Student: The target is the surfactin synthase thioesterase subunit from Lachnospiraceae, possibly just one domain of it. Target sequence: MEKTKLFFLPYAGGSAMGYMTMKRYMDTDLYEPVPLELAGRGSRANEPCYSSIEECLSDLYEKVKVQTANCSYAVFGHSLGAMIGFELLRYIEKKGDSNLLCGIFSGRVAPSVSFPGPVISSLGDKEFLEQFTKLESLPAEMLNNEKILEFIIPVLRADVALSEEYQYYENTPLLADIYVLYGKEDVLIEEEHIDKWKKETLNHCEITSFPGGHFYYKECVETFAKRLDEIMRRYC
The binder is a nanobody, numbered straight along its chain. Starting sequence: QVQLQESGGGLVQAGGSLRLSCAASGNIFGNYFVGWYRQAPGKEREFVAAIIGPDKIEYADSVKGRFTISRDNAKNTVYLQMNSLKPEDTAVYYCASGWLDYWGQGTQVTVSS

Predicted starting complex, target first:
């Protein structure tokens, strides 16, 4: 059996490789952090972005399956990645995969709660970006360069469209354990809506808050990595 | 573990040339964003040049025609050829990659008049 893997799904406008900057704070003797990159960015920049959640889940499942033939694994996702990660776990369990350990979902209320906000994915580039930056941050180095923005806006728009098209439906709760992480000052989070994650698993659900906002883990990298190590130690 | 390392900086007279290199310790080039930024003392970090996606190249207006970005995928290295250097090009030059998640430590370029 190979080392247990922790897959990382990006948030809207991010890349999975971004999480690898935190790898030096993780116990990589215990588990292997692995980027689970979405089409259209990072190492997959030459591929078209997804046009549906179903396409996204099918693609990601194939990537997980190839890498986990001989190991157990968990999935981490933040914001959009938490929504995708949750639906990916439902997809995986439907396929009967016994190597899945848990899901770690960050910075998002439970999937049963409608994520509020106007539909913005069809706006023109300038207005879209103005609305997007109210919800997610981008590096100033990207925001100040129109040529870079032309490249990334289609990716951001595709990610937001997936979130806007998402329709939660009640189904059998997960068998996998769920760990929910969030920042106490995250303006997108109401604590009563975080508690609704507990109904999404038949087994263990544990909720942890951190100081900080929507990107709390960038502010508290060592504490965040320690929490991931604690979670993964339960299974390794 | 992925790291970026710049080299090739130094002191040069105005009108001269330098070639900067950025080597990655992991395979993060290819079709990624990879580019150069610079920061002069007391100023914000500014864009210089980038390779975006598979083959789009963009330059800041202040360096067009003087600087050339290129990469060697076999060596996992990106280059910045800087010609006709001016004193206002004096800065620490940073290599960046991914979705600007990876940055090097920087290399000093000083152009004397």
């Amino acid at each position: 059996m190979e080392k247990t893997k922790l897959f990382f799904l990006p948030y809207a406008g991010g890349s999975a490789m971004g999480y690898m900057t935190m790898k030096r704070y993780m116990d990589t003797d215990l588990y292997e952090p692995v980027p689970l990159e979405l089409a259209g960015r990072g190492s997959r920049a030459n591929e078209p972005c997804y046009s549906s959640i179903e396409e996204c889940l099918s693609d990601l499942y194939e990537k997980v399956k190839v890498q986990t033939a001989n190991c157990s694994y968990a999935v981490f996702g933040h914001s959009l990645g938490a929504m995708i990660g949750f639906e990916l776990l439902r997809y995986i369990e439907k396929k009967g995969d016994s190597n899945l350990l848990c899901g770690i979902f960050s910075g998002r209320v439970a999937p049963s709660v409608s994520f509020p906000g106007p539909v913005i994915s069809s706006l023109g580039d300038k207005e879209f970006l103005e609305q997007f930056t109210k919800l997610e941050s981008l590096p100033a180095e990207m925001l100040n360069n129109e040529k870079i923005l032309e490249f990334i806006i289609p990716v951001l728009r595709a990610d937001v469209a997936l979130s806007e098209e998402y329709q939660y439906y009640e189904n059998t709760p997960l068998l996998a354990d769920i760990y929910v992480l969030y920042g106490k000052e995250d303006v997108l989070i109401e604590e009563e809506h975080i508690d609704k994650w507990k109904k999404e698993t038949l087994n263990h659900c544990e909720i942890t808050s951190f100081p900080g906002g929507h990107f709390y883990y960038k502010e508290c990298v060592e504490t965040f990595a320690k929490r991931l190590d604690e979670i993964m130690r339960r299974y390794c | 573990q992925v790291q970026l390392q710049e080299s090739g900086g130094g002191l040069v007279q105005a009108g001269g040339s330098l070639r900067l290199s950025c080597a990655a310790s992991g395979n993060i080039f290819g079709n990624y964003f990879v580019g150069w930024y610079r920061q002069a003392p007391g100023k914000e970090r500014e864009f210089v040049a980038a390779i975006i996606g598979p083959d789009k190249i963009e330059y800041a207006d202040s360096v067009k025609g003087r600087f050339t970005i290129s990469r060697d995928n076999a060596k996992n290295t990106v280059y910045l050829q800087m010609n006709s250097l001016k004193p206002e090009d004096t800065a620490v030059y940073y290599c960046a990659s991914g979705w600007l998640d990876y940055w090097g430590q920087g290399t000093q370029v000083t152009v004397s008049s």
The complexes here are computer models, and each binding effect is a prediction computed from those models, not a measurement. The first candidate is G98V, at the start of the binder's CDR3. How does it do?

Tutor: It comes out behind in the prediction, so the parent sequence stays as it is. G98 has no steady contact with the target. V98 does gain one, against the target's I148, but the binder's F33 gives up its own place on I148 and moves to F151. A likely reading is that the new side chain competes for a greasy spot that F33 already fills, so a contact is swapped more than added.

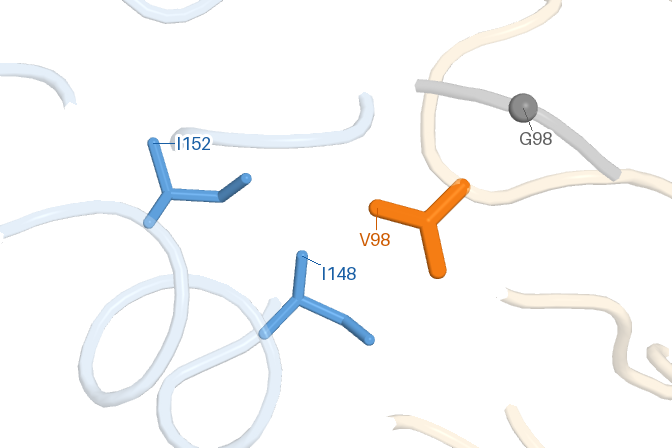
G98V with the old binder laid onto the new pose: old side chain gray, new one orange, and target residues I148 and I152 blue. Here and below, any dashes link polar atoms that lie close in one sampled model; the discussion ignores those that don't recur across predictions.

Student: Next is a pair, F33L in CDR1 and P54Q in CDR2. Does that candidate do better?

Tutor: Computed binding stays about level, and neither substitution is kept. L33 still rests on the target's I148, and Q54 still lies against N46. Elsewhere, the binder's Y32 reaches F151 and I152, and the side chain of W99 hydrogen-bonds to the backbone of G13. Leucine is smaller than phenylalanine but just as oily, which probably lets it serve against I148. Those extra contacts bring no predicted gain, a reminder that a longer contact list need not mean stronger binding.

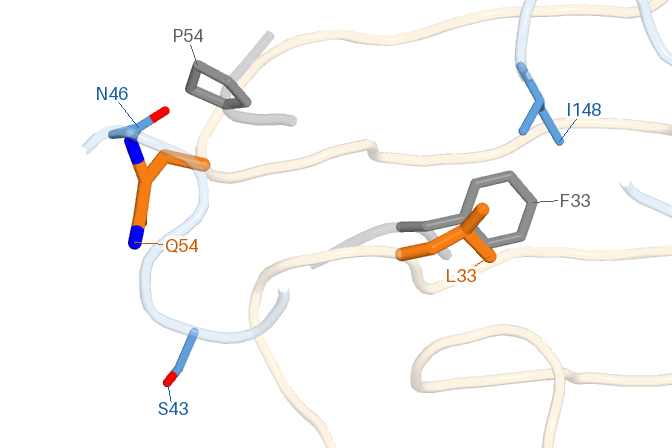
F33L and P54Q beside target residues S43, N46 and I148.

Student: What about P54Y together with W99Y? One is in CDR2, the other in the middle of CDR3.

Tutor: That pair is predicted to weaken binding, and the parent sequence is unchanged. Before the change, W99 is a major anchor, lying against the target's S15, R41, M142, I152 and V155, while P54 touches N46. With both tyrosines in, the model no longer settles on a trustworthy arrangement, so their new contacts can't be read. Tyrosine is smaller than tryptophan and carries a polar hydroxyl, so it may fill that broad, largely oily site less well. Since P54Y came along too, the loss can't be pinned on W99Y alone.

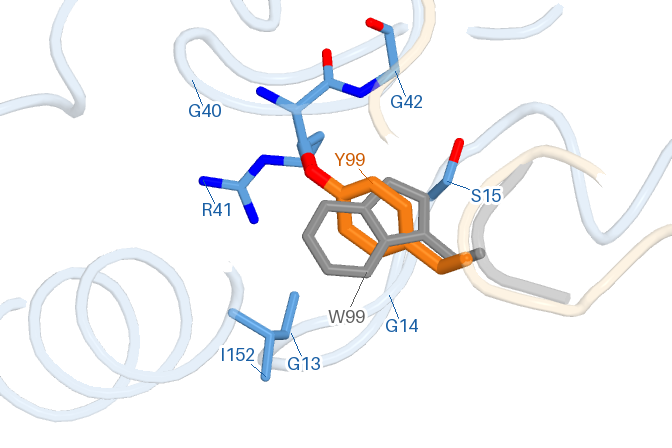
W99Y, with target residues G13, G14, S15, G40, R41, G42 and I152.

Student: Then Y32S and F33K, neighbours in CDR1?

Tutor: Computed binding goes down sharply, so both are dropped. In the parent sequence, Y32 lies over the target's G42 and S43, and F33 sits against I148. The candidate has no reliably placed interface, so nothing can be said about where S32 and K33 end up. One plausible cause is the lysine: it puts a positive charge where an oily ring had met an oily isoleucine. The serine also removes a ring, and the two effects aren't separated.

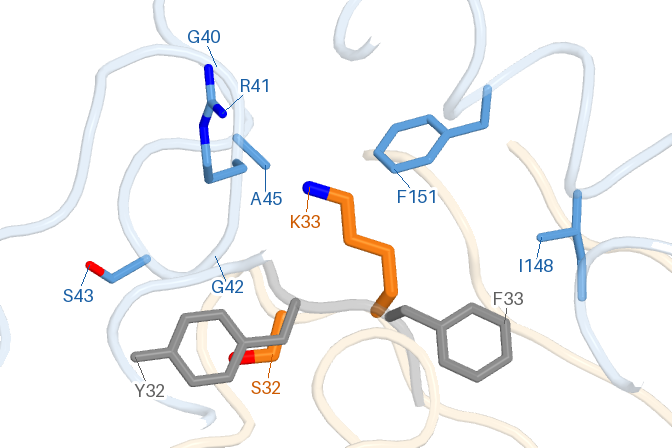
Y32S and F33K laid onto the earlier design's pose, near target residues G40, R41, G42, S43, A45, I148 and F151.

Student: Here is another pair: Y32G in CDR1 and I52L in CDR2.

Tutor: This candidate comes out ahead in the prediction, and both substitutions carry forward into the new parent sequence. G32 only grazes the target's G42 and A45, where Y32 had covered G42 and S43. L52 keeps the old contact with F151 and adds I148, and the binder's W99 now touches G13.

Student: So nothing is lost?

Tutor: Some contacts are: the salt bridge from the binder's R45 to the target's E141, D101's contact with G18, and the hydrogen bond from Y102's side chain to the backbone of M17. Leucine's reach across two oily residues may help outweigh that, but the pair was tried together, so neither change earns the credit alone.

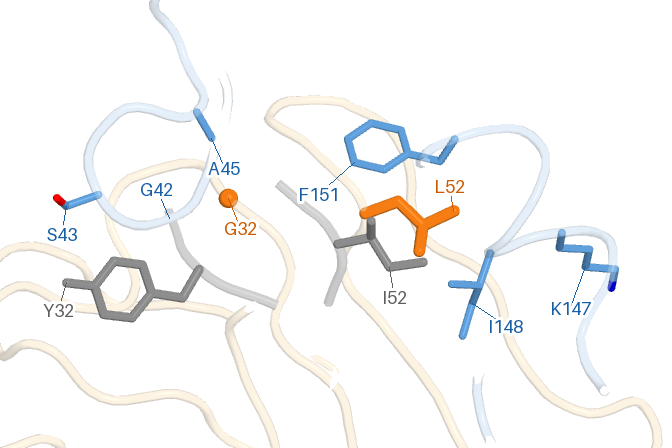
I52L and Y32G, with target residues G42, S43, A45, K147, I148 and F151.

Student: On that new parent sequence, how do F33S in CDR1 and Y102I near the end of CDR3 fare?

Tutor: They are predicted to weaken binding by a wide margin, and neither is kept. F33 had been against the target's I148 and Y102 against T21. Once both change, the modelled interface is too uncertain to show what replaces those contacts. Serine is small and polar, a poor substitute for a ring facing isoleucine, and isoleucine at 102 lacks tyrosine's ring and hydroxyl. Either loss could matter, and this candidate doesn't tell them apart.

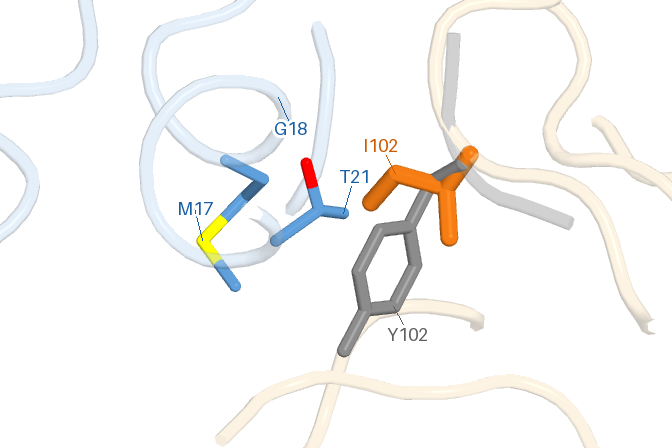
Y102I, near target residues M17, G18 and T21.

Student: Now L52V, a small trim at the CDR2 position that has just changed.

Tutor: It falls behind the parent sequence, so L52 stays. V52 still meets the target's F151 but no longer I148. Other contacts appear: Y59's backbone hydrogen-bonds to K147, D61 forms a salt bridge with the same lysine, and D101 returns to G18. They don't rescue the prediction. The simplest inference is that valine is too short to cover both oily residues as leucine does.

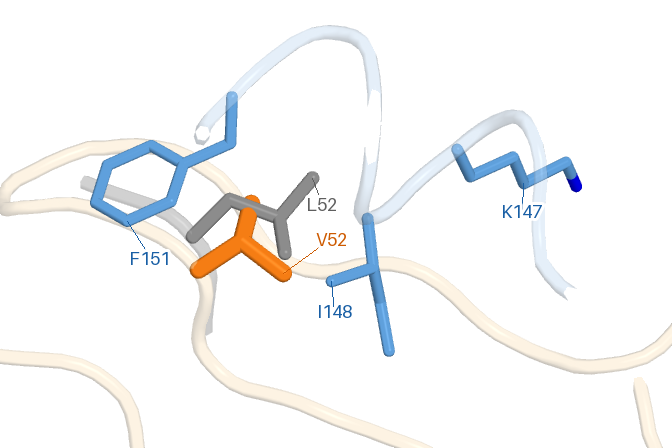
L52V beside target residues K147, I148 and F151.

Student: If shorter is one direction, what about larger? This one is L52W, with F29V in CDR1.

Tutor: Computed binding drops heavily, and the parent sequence is retained. L52 had been covering the target's I148 and F151, while F29 made only slight contact with G42. The model gives no dependable position for either replacement. Tryptophan's bulk may not fit where leucine sits, but F29V changed at the same time, so that remains a suspicion.

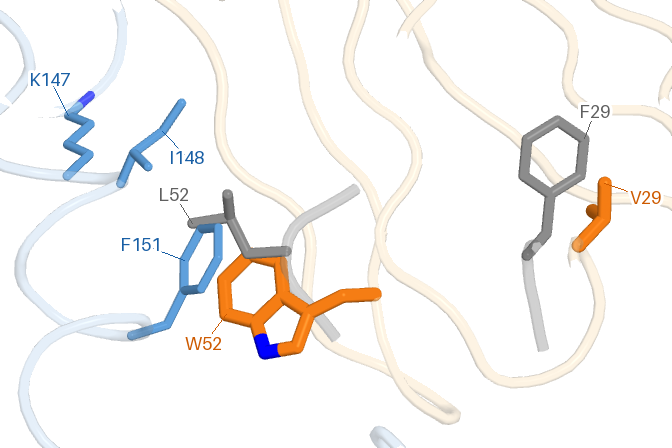
L52W and F29V, with target residues K147, I148 and F151.

Student: Next door in CDR2 is G53A, the addition of a single methyl group.

Tutor: No real change is predicted, and G53 remains. A53 settles against the target's A45 and F151, where G53 had only brushed F151. The binder's K56 also reaches F151, and K147 gains a backbone hydrogen bond from Y59 and a salt bridge from D61. Against that, N31 leaves N46, L52 leaves I148 and W99 leaves G13. These gains and losses may roughly cancel.

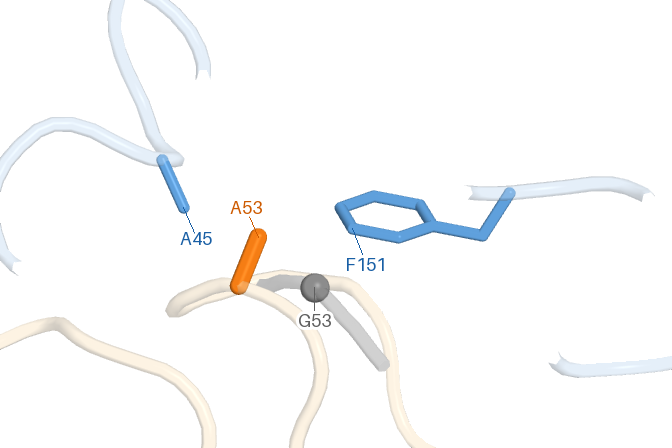
G53A against target residues A45 and F151.

Student: And D101Y, which puts a large ring late in CDR3?

Tutor: This one is predicted to weaken binding, so D101 is kept. In the parent sequence, the aspartate's side chain hydrogen-bonds to the target's S15, at both its backbone and its side chain. Y101 instead hydrogen-bonds to Y11 and lies against P139. It is far from idle, then, but its bulk probably forces it to trade a compact polar contact for a different one.

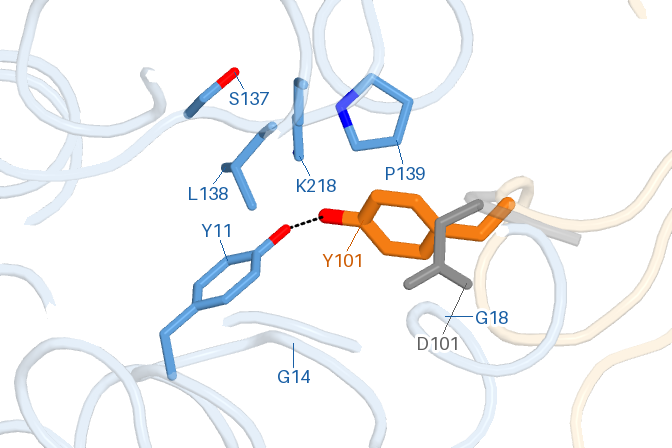
D101Y, with target residues Y11, G14, G18, S137, L138, P139 and K218.

Student: F33 comes up again, this time alone: F33T.

Tutor: The candidate comes out behind, and F33 stays. T33 only skims the target's G42 and A45, and the contact with I148 is gone. Y37 also loses its side-chain hydrogen bond to the backbone of E141. D101 regains G18 and Y102 regains its bond to the backbone of M17, yet the prediction still falls. Threonine is smaller and more polar than phenylalanine, so it is probably a weaker partner for this oily patch.

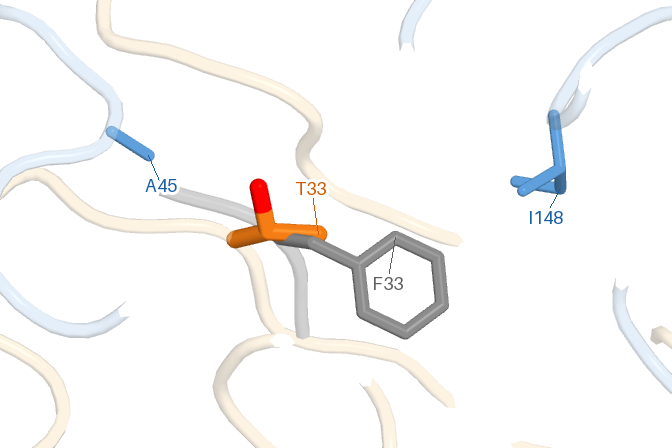
F33T near target residues A45 and I148.

Student: What happens with L100F in CDR3?

Tutor: Computed binding goes up, and F100 joins the parent sequence. It touches the same target residues as L100 did: P139, E141 and M142. Around it, R45 recovers its salt bridge with E141, G32 pairs backbone to backbone with G42, and P54 reaches A45. The costs are F33 and F47 leaving I148, and Y37 losing its hydrogen bond to E141's backbone. A larger, flat ring may simply cover that patch more fully than leucine.

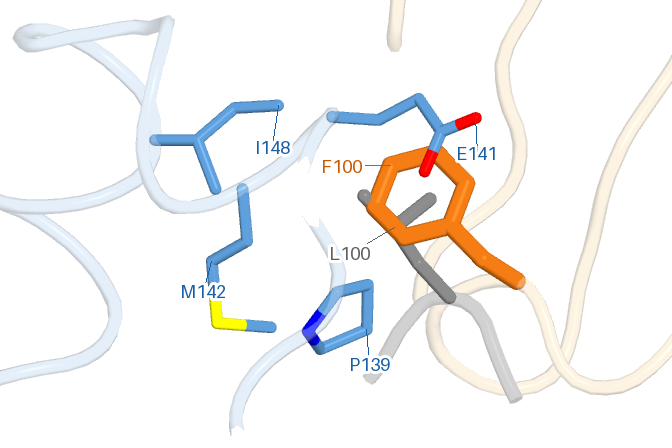
L100F against target residues P139, E141, M142 and I148.

Student: G98V returns here, paired with Y59F in CDR2. Does the new background matter?

Tutor: The pair is predicted to strengthen binding, and both substitutions are carried forward. V98 now lies against the target's M17, not I148 as it did in the starting sequence, so it meets a different oily partner. F59 keeps the hydrogen bond to K147, because the binder's backbone makes it and the lost hydroxyl isn't needed. One awkward feature appears: K64 sits close to K147, positive near positive. G98V fell behind earlier on its own, so either the changed surroundings or Y59F could account for the difference.

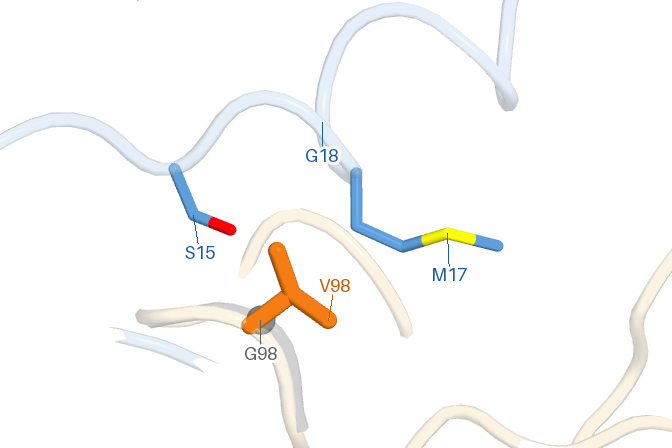
G98V, with target residues S15, M17 and G18.

Student: And D101S, which keeps the residue small but removes its charge?

Tutor: It scarcely moves the prediction, and D101 stays. D101 rests on the target's G18, while S101 makes only light contact with G18 and T21. The negative charge therefore seems not to be essential here. A small polar residue appears to be enough.

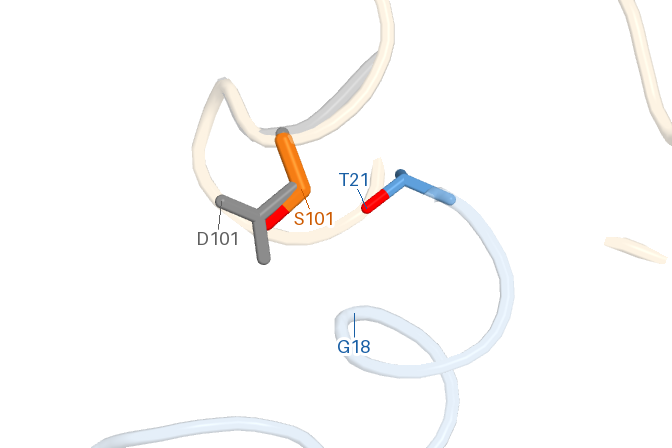
D101S beside target residues G18 and T21.

Student: Which sequence is best overall, then?

Tutor: The parent sequence as it now stands, with Y32G, I52L, Y59F, G98V and L100F. Its predicted improvement over the start is large, and its modelled interface is a confident one. Best sequence: QVQLQESGGGLVQAGGSLRLSCAASGNIFGNGFVGWYRQAPGKEREFVAAILGPDKIEFADSVKGRFTISRDNAKNTVYLQMNSLKPEDTAVYYCASVWFDYWGQGTQVTVSS

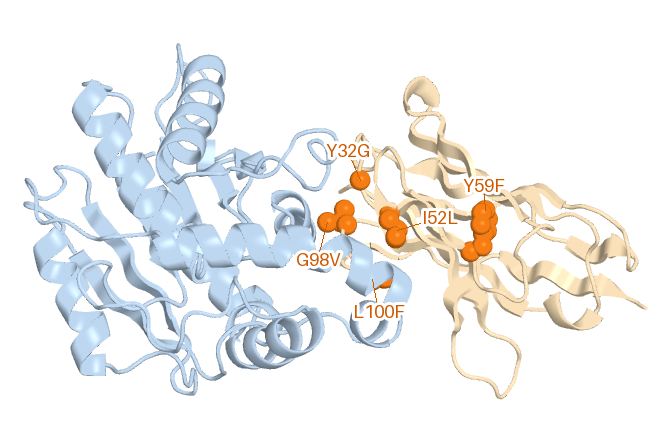
The whole final complex, target pale blue and binder pale orange, with the side chains that differ from the start as orange spheres.

Student: What does this target want from a binder?

Tutor: The predictions favor oily side chains, well matched in size, over its oily patches. CDR3 carries much of this. W99 covers M142, I148, F151 and I152, and its one replacement, tyrosine, fell behind, though alongside P54Y. At 100, an aromatic ring over P139, E141 and M142 is favored over leucine. V98 suits M17 in the final setting, but its benefit depends on context or on Y59F.

In CDR2, leucine at 52 is the best choice tried, spanning I148 and F151. Valine is predicted to be weaker, and tryptophan did badly in a pair.

Student: And the polar contacts?

Tutor: Y102 reaches the backbone of M17 and lies on T21, so a ring with a hydroxyl looks worth keeping, though its only test was paired with F33S. N31 hydrogen-bonds to N46 and to the backbone of S43, and R45 pairs its positive charge with E141. Neither was varied, so their importance is inferred from the model alone.

Student: What should a designer avoid?

Tutor: Avoid a bulky ring at 101, where aspartate and serine perform alike. Be wary of polar or charged residues at 33: threonine alone is predicted to weaken binding, and serine and lysine did so in pairs, whereas leucine held level in its pair. F33 no longer touches I148 in the final model, so its role there is less clear. Finally, avoid adding positive charge near K147, which already has K64 close by. That last point is general chemistry, not something these candidates test.